The surface this minibinder covers on limonene-1,2-epoxide hydrolase, from Actinomycetes, consists mostly of two helices and the loops that follow them. It mixes nonpolar side chains, exposed backbone and a few charges.

Target sequence: MSATETTRAVVAAYVAALGRGDLTALRASFAPKATWTIRGDLPVAGTWTGADEILDGFLAQVVATLDPEVAVTQTLHRIVADGEYAVAEWTSHARARSGAAYDNDYAVLFQVRDGLIVSVREYCDTSYMKRVLFEQ

Starting binder, 93 residues: SKEHLTEEEQRLAVIDVLEVLIEEAKDDPEAKRLLEEALKAARDKGTDPIDVLKKGARKLRDNGHTMLAYGLIWSFVHHAKNPDEYLRKRAAR

Co-folded model of the target and the binder:
């Protein structure tokens, strides 16, 4: 497989694992010191390093703002890959703890080496995320 | 093609997800205990497997096990939305 094909496959597998809540697959996707960066005026803004910090720190804080009885789902729109980089675009569909609908669009830049994610930059409507999930 | 899991298939899916999560939680005695409680309830055919799932997820979250609660609900919902895939993979085990 080409580097582009490998990158696309790794990113597609990550998004699928996210959609099925497969914690083992999610943890295994990251290189040892992989980074996940989200910018914005958010409590979770910054860079998270390593699978445990990314999942049990960053993602756990976001999930804590949601109704635990309502699954989050993703509608994957496309993956655009070139070499070791890919952008995946998706819409997340969730229910905030307040009961409000949360439907946000994401464009997420992944870098893949040796079949593992080494860096991620996440972009979304952060003012909407702050208002619906963090200001309750 | 199959559109929905039956109640018995839902029970099997809840059991399967719980067993995976118990292994994920093997180094966390409280999380493991809560998951084993839910597993015992799921195996009791007198229970509603969806109710067991929801109560288990709530209990995990209330005790600070947010990612395990996420894994429990989202993995089950994935199986419920993809019943042919789930049953095919299960049969191959």

All structures here are computed models, and all binding outcomes are predictions rather than measurements. Mutations are always in the binder, and each variant is compared with the parent, the best design so far.

## Variant 1

Is binding lower or higher after M67K+Y70F+V77Y?

Prediction: Much lower. In the parent, M67 touches target L23, L59 and A60, Y70 hydrogen-bonds to target L18's backbone, and V77 meets target A71. The variant has no reliable pose, but placing charge on a greasy patch and deleting tyrosine's hydroxyl are plausible costs.

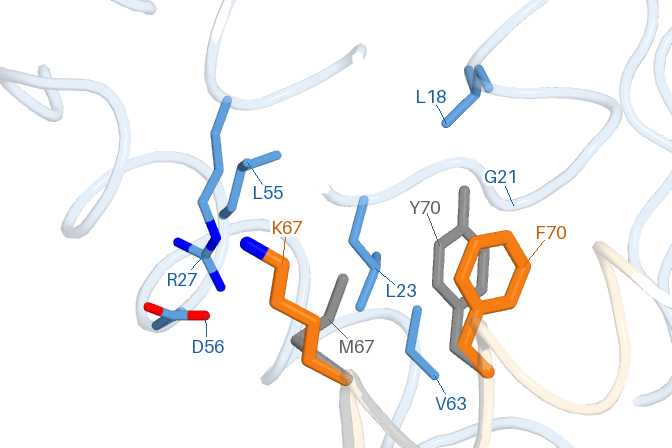
Y70F and M67K overlaid on the parent's pose near target L18 and L23, with old side chains gray, new ones orange and target residues blue. These views use one predicted model apiece and draw its polar contacts as dashes; the discussion ignores those that don't recur across predictions.

## Variant 2

Does R58E+Y70R compromise binding?

Prediction: Yes, severely. Binder R58's salt bridge to target E69 could turn into repulsion, while arginine replaces the ring lying against target G21, L23 and V63. With the pose uncertain, both explanations are inferences.

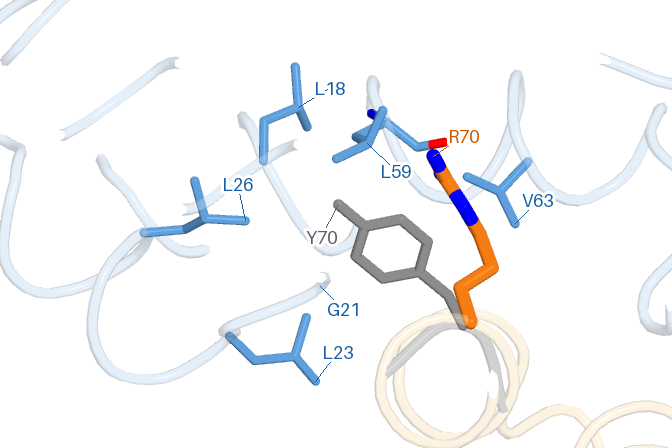
Y70R overlaid on the parent's pose near target G21, L23 and V63.

## Variant 3

Would S75H+K81Y disrupt binding?

Prediction: Yes, badly. Binder S75 hydrogen-bonds to the backbone of target R20 and G21, whereas K81 only grazes target T73. Histidine may be too bulky beside that loop, though no dependable pose confirms it.

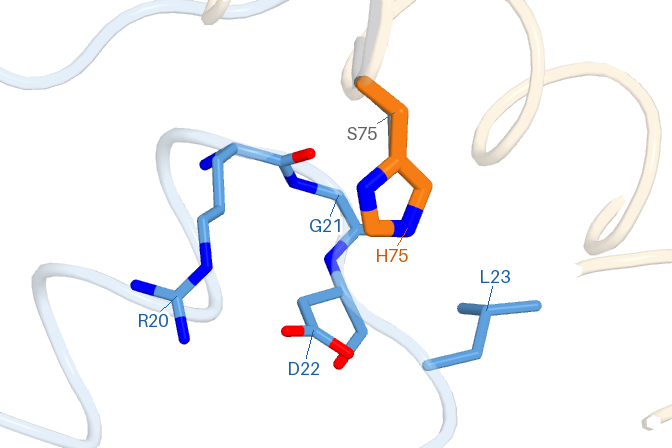
S75H overlaid on the parent's pose beside target R20 and G21.

## Variant 4

Does E24M+R58Q+K81L make the binder stickier?

Prediction: No, far less sticky. The variant cannot be placed confidently. Neutralizing binder E24 and R58 rules out their salt bridges to target R27 and E69, which may contribute.

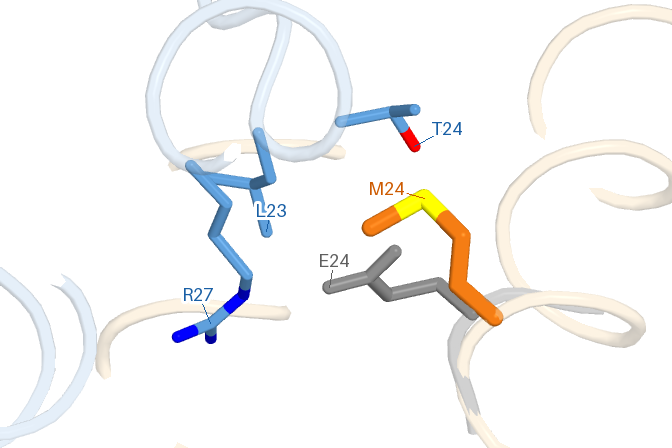
E24M overlaid on the parent's pose near target T24 and R27.

## Variant 5

Is binding lower or higher after R61V+V77I?

Prediction: Neither; essentially the same. Valine gives up R61's hydrogen bonds to the backbone of target A64 and L66 but still touches target P68, so those bonds seem dispensable. Binder I77 keeps the contact with target A71. The parent stays.

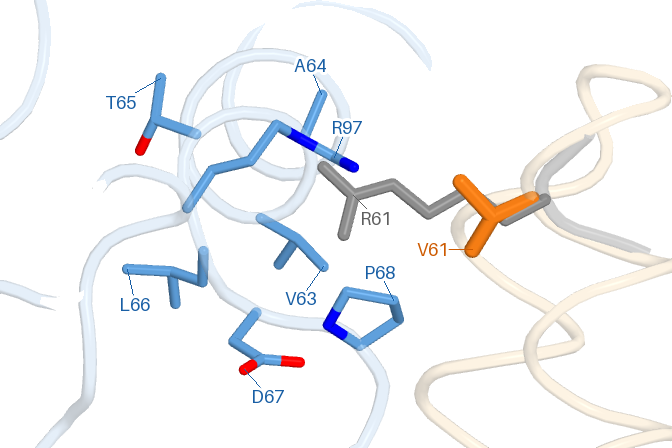
R61V near target A64, L66 and P68.

## Variant 6

Does Y70W+I73S+S75I compromise binding?

Prediction: Yes, binding is compromised. The new pose is unclear. Larger side chains at binder 70 and 75 may crowd target G21, while serine offers less nonpolar surface than I73 presents to target A71.

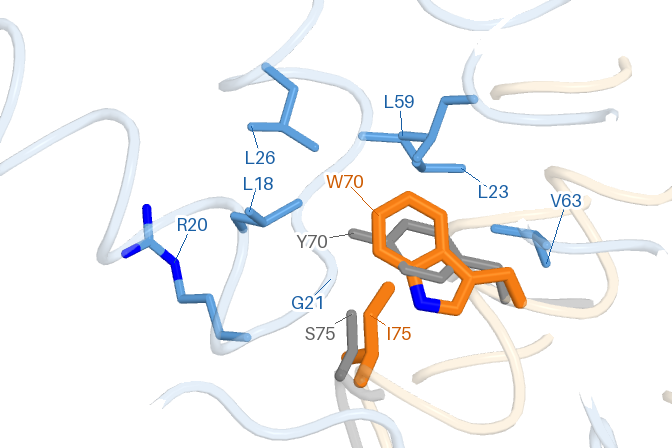
Y70W and S75I near target L18, R20 and G21.

## Variant 7

Would R58F+R61K+Y70R disrupt binding?

Prediction: Yes, severely. Lysine preserves the charge at binder 61, but the salt bridge from R58 to target E69 and the ring of binder Y70 both disappear. No trustworthy pose shows which matters more.

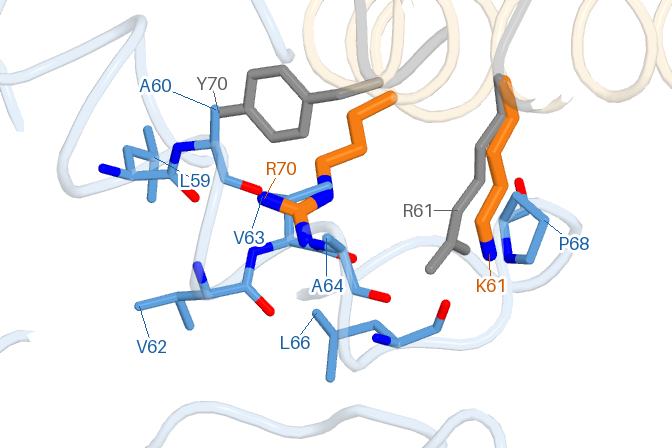
R61K and Y70R overlaid on the parent's pose near target V63, A64 and P68.

## Variant 8

Does R58Q+R61D make the binder stickier?

Prediction: No, much less sticky. The parent's arginines reach target E69 and the backbone of target A64 and L66. The variant's placement is uncertain, but losing positive charge and adding an acid probably suits this acidic loop poorly.

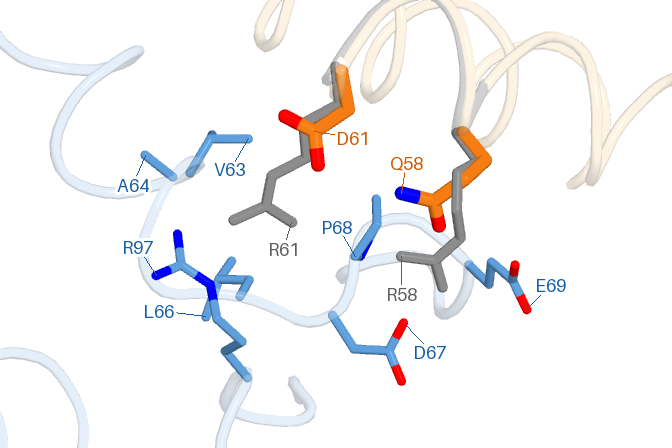
R61D and R58Q overlaid on the parent's pose near target D67, P68 and E69.

## Variant 9

Is binding lower or higher after L21V+R61E+S75T?

Prediction: Far lower. Binder L21 only brushes target L23. Glutamate cannot donate R61's hydrogen bonds to the target backbone, and threonine may crowd target R20 and G21. Without a reliable pose, the cause stays open.

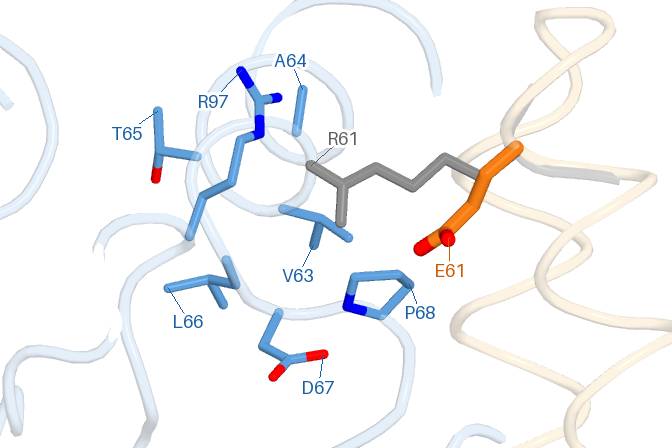
R61E overlaid on the parent's pose near target A64, L66 and D67.

## Variant 10

Does R61Q+L68Y+I73Q compromise binding?

Prediction: It doesn't; it strengthens it greatly. Binder Q61 keeps the hydrogen bonds to target A64 and L66 without holding a positive charge near target R97. Y68 rests against target L23, which leucine hardly reaches, and Q73 trades packing on target A71 for a hydrogen bond to target E69's backbone. Binder D62 also gains a salt bridge to target R97.

Fuller packing and better charge pairing could both help, though no mutation is isolated. This variant becomes the parent.

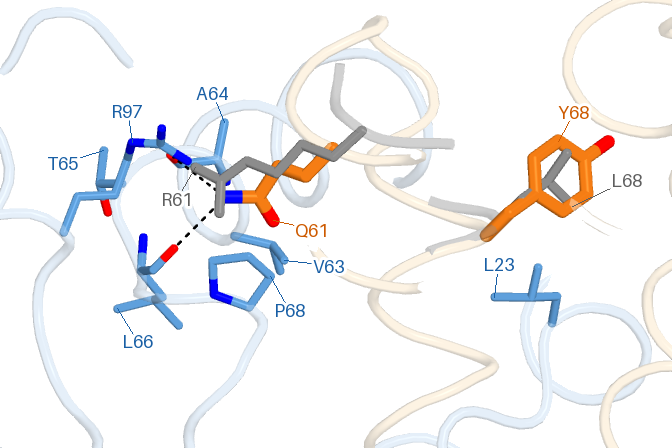
R61Q and L68Y near target L23, A64 and R97.

## Variant 11

Would Q61F+Y70V+H78R disrupt binding?

Prediction: Yes, badly. Valine probably cannot fill Y70's place among target L18, L23, L26, L59 and V63. Phenylalanine lacks Q61's hydrogen-bonding amide, and H78R could repel target R20. The pose is too uncertain to check these ideas.

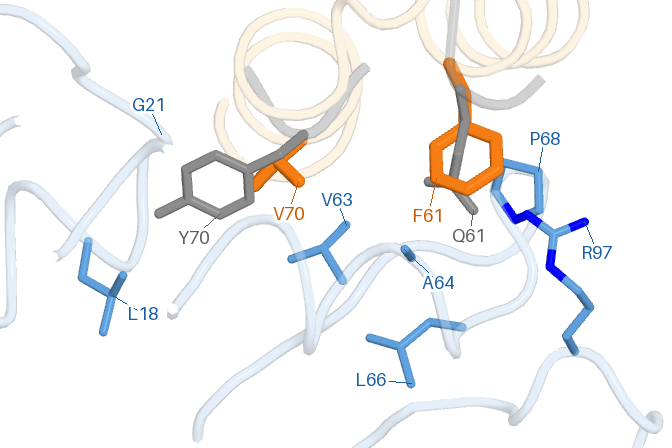
Y70V and Q61F near target L18, V63 and P68.

## Variant 12

Does K54D+S75Q+K81S make the binder stickier?

Prediction: No, far less sticky. Binder 54 still touches target E69, but now with a like charge. Q75 keeps its backbone bond to target R20 and presses on target G21, while binder Y70 loses target L18 and L26, and binder D62 loses its salt bridge. Repulsion and a shifted fit may both contribute.

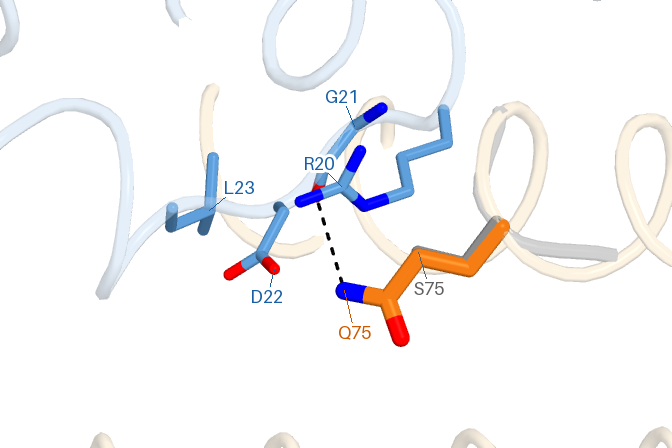
S75Q beside target R20 and G21.

## Variant 13

Is binding lower or higher after T66P+W74N?

Prediction: Higher. Binder W74 lies against target L18, G19, V72 and Q74; the smaller asparagine instead hydrogen-bonds to the backbone of target G19 and V72, bridging two loops. Proline retains threonine's contacts with target A60, V63 and A64. The polar bridge may suit this exposed backbone, but proline could also help. Both mutations enter the new parent.

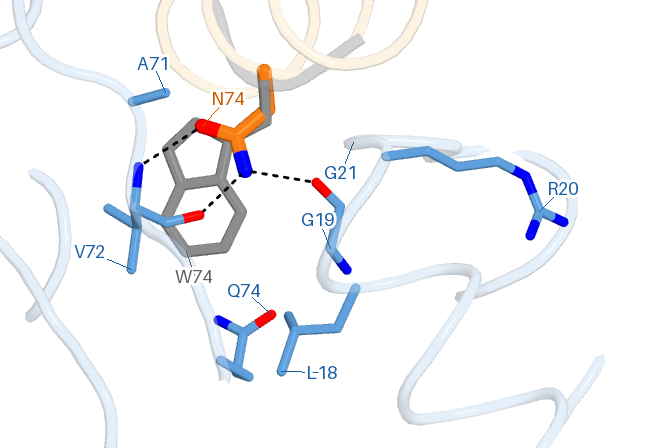
W74N near target G19, A71 and V72.

## Variant 14

Does Q61H+Q73T compromise binding?

Prediction: No, binding is about the same. Like the glutamines they replace, H61 hydrogen-bonds to target L66's backbone and binder T73 to target P68's. They appear to do similar jobs, and the parent stays.

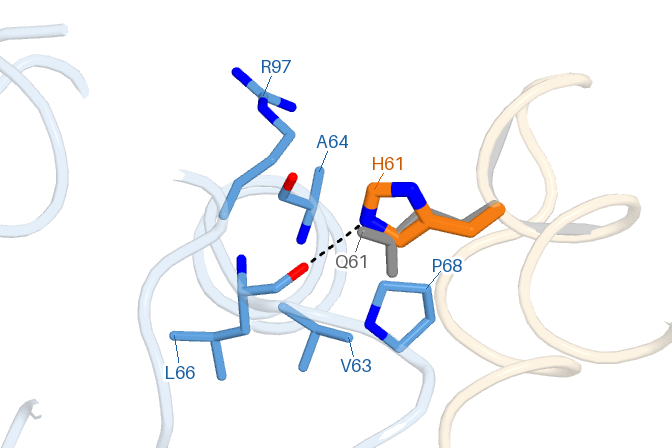
Q61H near target A64, L66, P68 and R97.

## Variant 15

Would R58K+D62E disrupt binding?

Prediction: No, binding looks undisturbed. Lysine loses R58's salt bridges to target D67 and E69, suggesting that a nearby positive charge is enough. Binder 62 has no lasting target contact in either this parent or the variant. Neither mutation is kept.

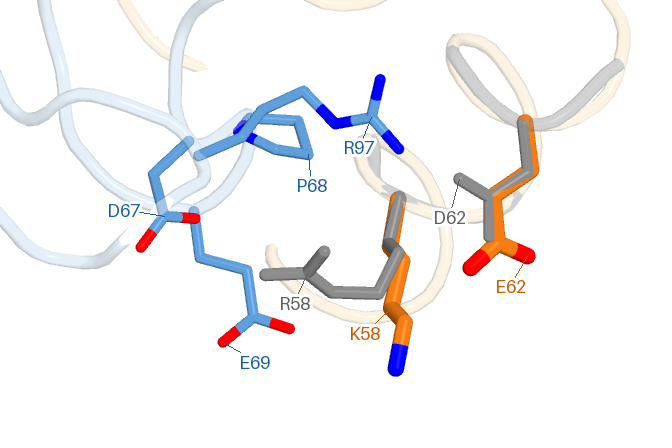
R58K and D62E with target D67, E69 and R97.

## Variant 16

Does G71M+N74Y make the binder stickier?

Prediction: No, much less sticky. Methionine adds packing on target L23. Tyrosine hydrogen-bonds to target V72 and Q74 but loses asparagine's bond to target G19. The broken bridge or the added bulk may outweigh the new contacts.

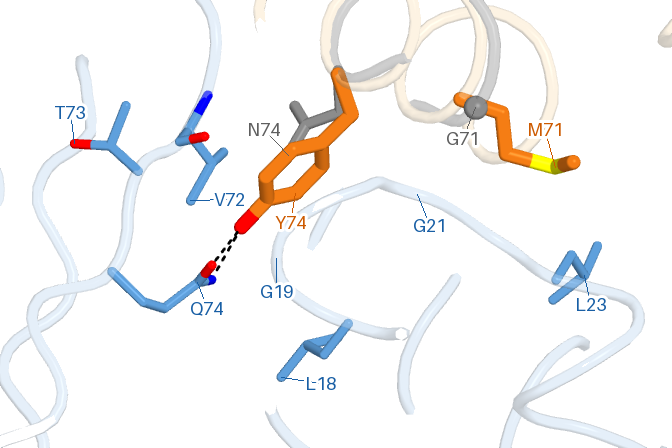
N74Y and G71M near target G19, L23 and V72.

## Variant 17

Is binding lower or higher after R58Y+P66K?

Prediction: Far lower. Tyrosine touches target P68 but forfeits R58's charge and salt bridges beside target D67 and E69. Lysine keeps proline's neighbors, target A60, V63 and A64, yet brings charge to nonpolar surface. Either change could be costly.

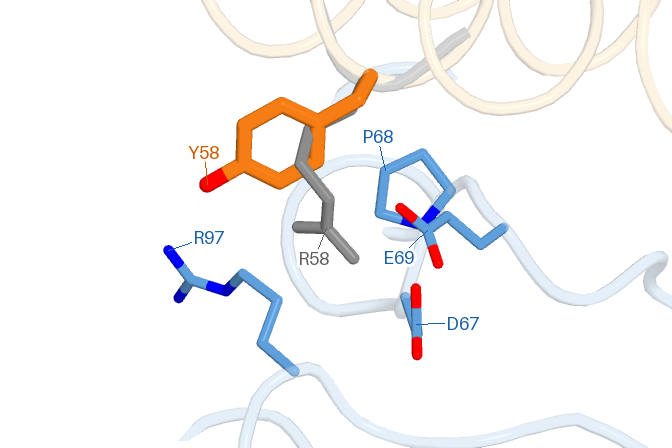
R58Y near target D67, P68 and E69.

## Variant 18

Does D28N+K45P+Q73I compromise binding?

Prediction: No, binding is essentially unchanged. Binder loop positions 28 and 45 make no stable target contact before or after. Isoleucine drops Q73's hydrogen bonds but still lies against target E69 and A71, so packing seems sufficient. The parent stays.

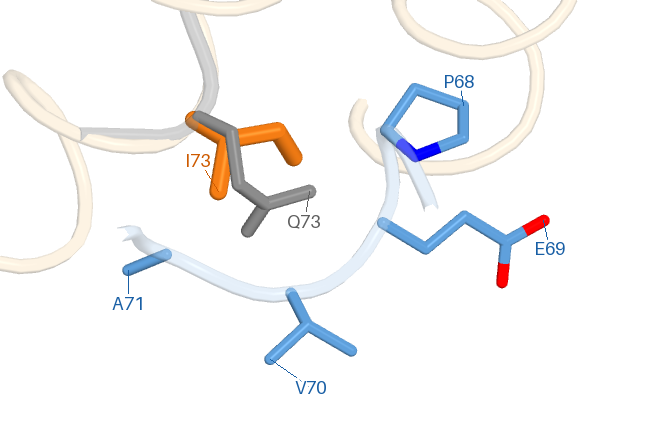
Q73I near target E69 and A71.

## What this target wants

The best design is variant 13, which carries R61Q+T66P+L68Y+I73Q+W74N and is predicted to bind far better than the start, with a confidently modeled interface.

Final sequence: SKEHLTEEEQRLAVIDVLEVLIEEAKDDPEAKRLLEEALKAARDKGTDPIDVLKKGARKLQDNGHPMYAYGLQNSFVHHAKNPDEYLRKRAAR

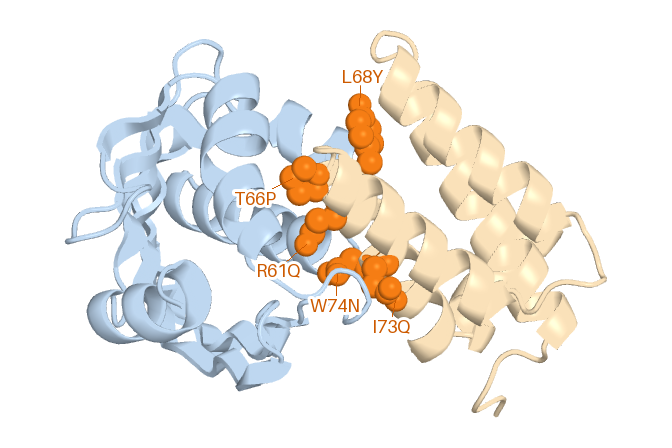
The final complex, with the target pale blue, the binder pale orange and side chains that differ from the start as orange spheres.

The binder's fourth helix carries most of the interface. Against the target's nonpolar helical surface, the predictions favor uncharged packing residues: P66, M67, Y68 and Y70, which also hydrogen-bonds to target L18's backbone. Every variant replacing Y70 fares worse, though always alongside other mutations. Against the target's loop backbone, they favor compact polar residues, binder N74 and S75. Binder 73 accepts glutamine, threonine or isoleucine, and 77 accepts valine or isoleucine.

On the binder's third helix, the predictions favor positive charges at 54 and 58, facing the target's acidic loop around E69, and glutamine or histidine at 61. They argue against acids at binder 54, 58 or 61, positive charge at 66, 67 or 70, and extra bulk at 71, 74 or 75.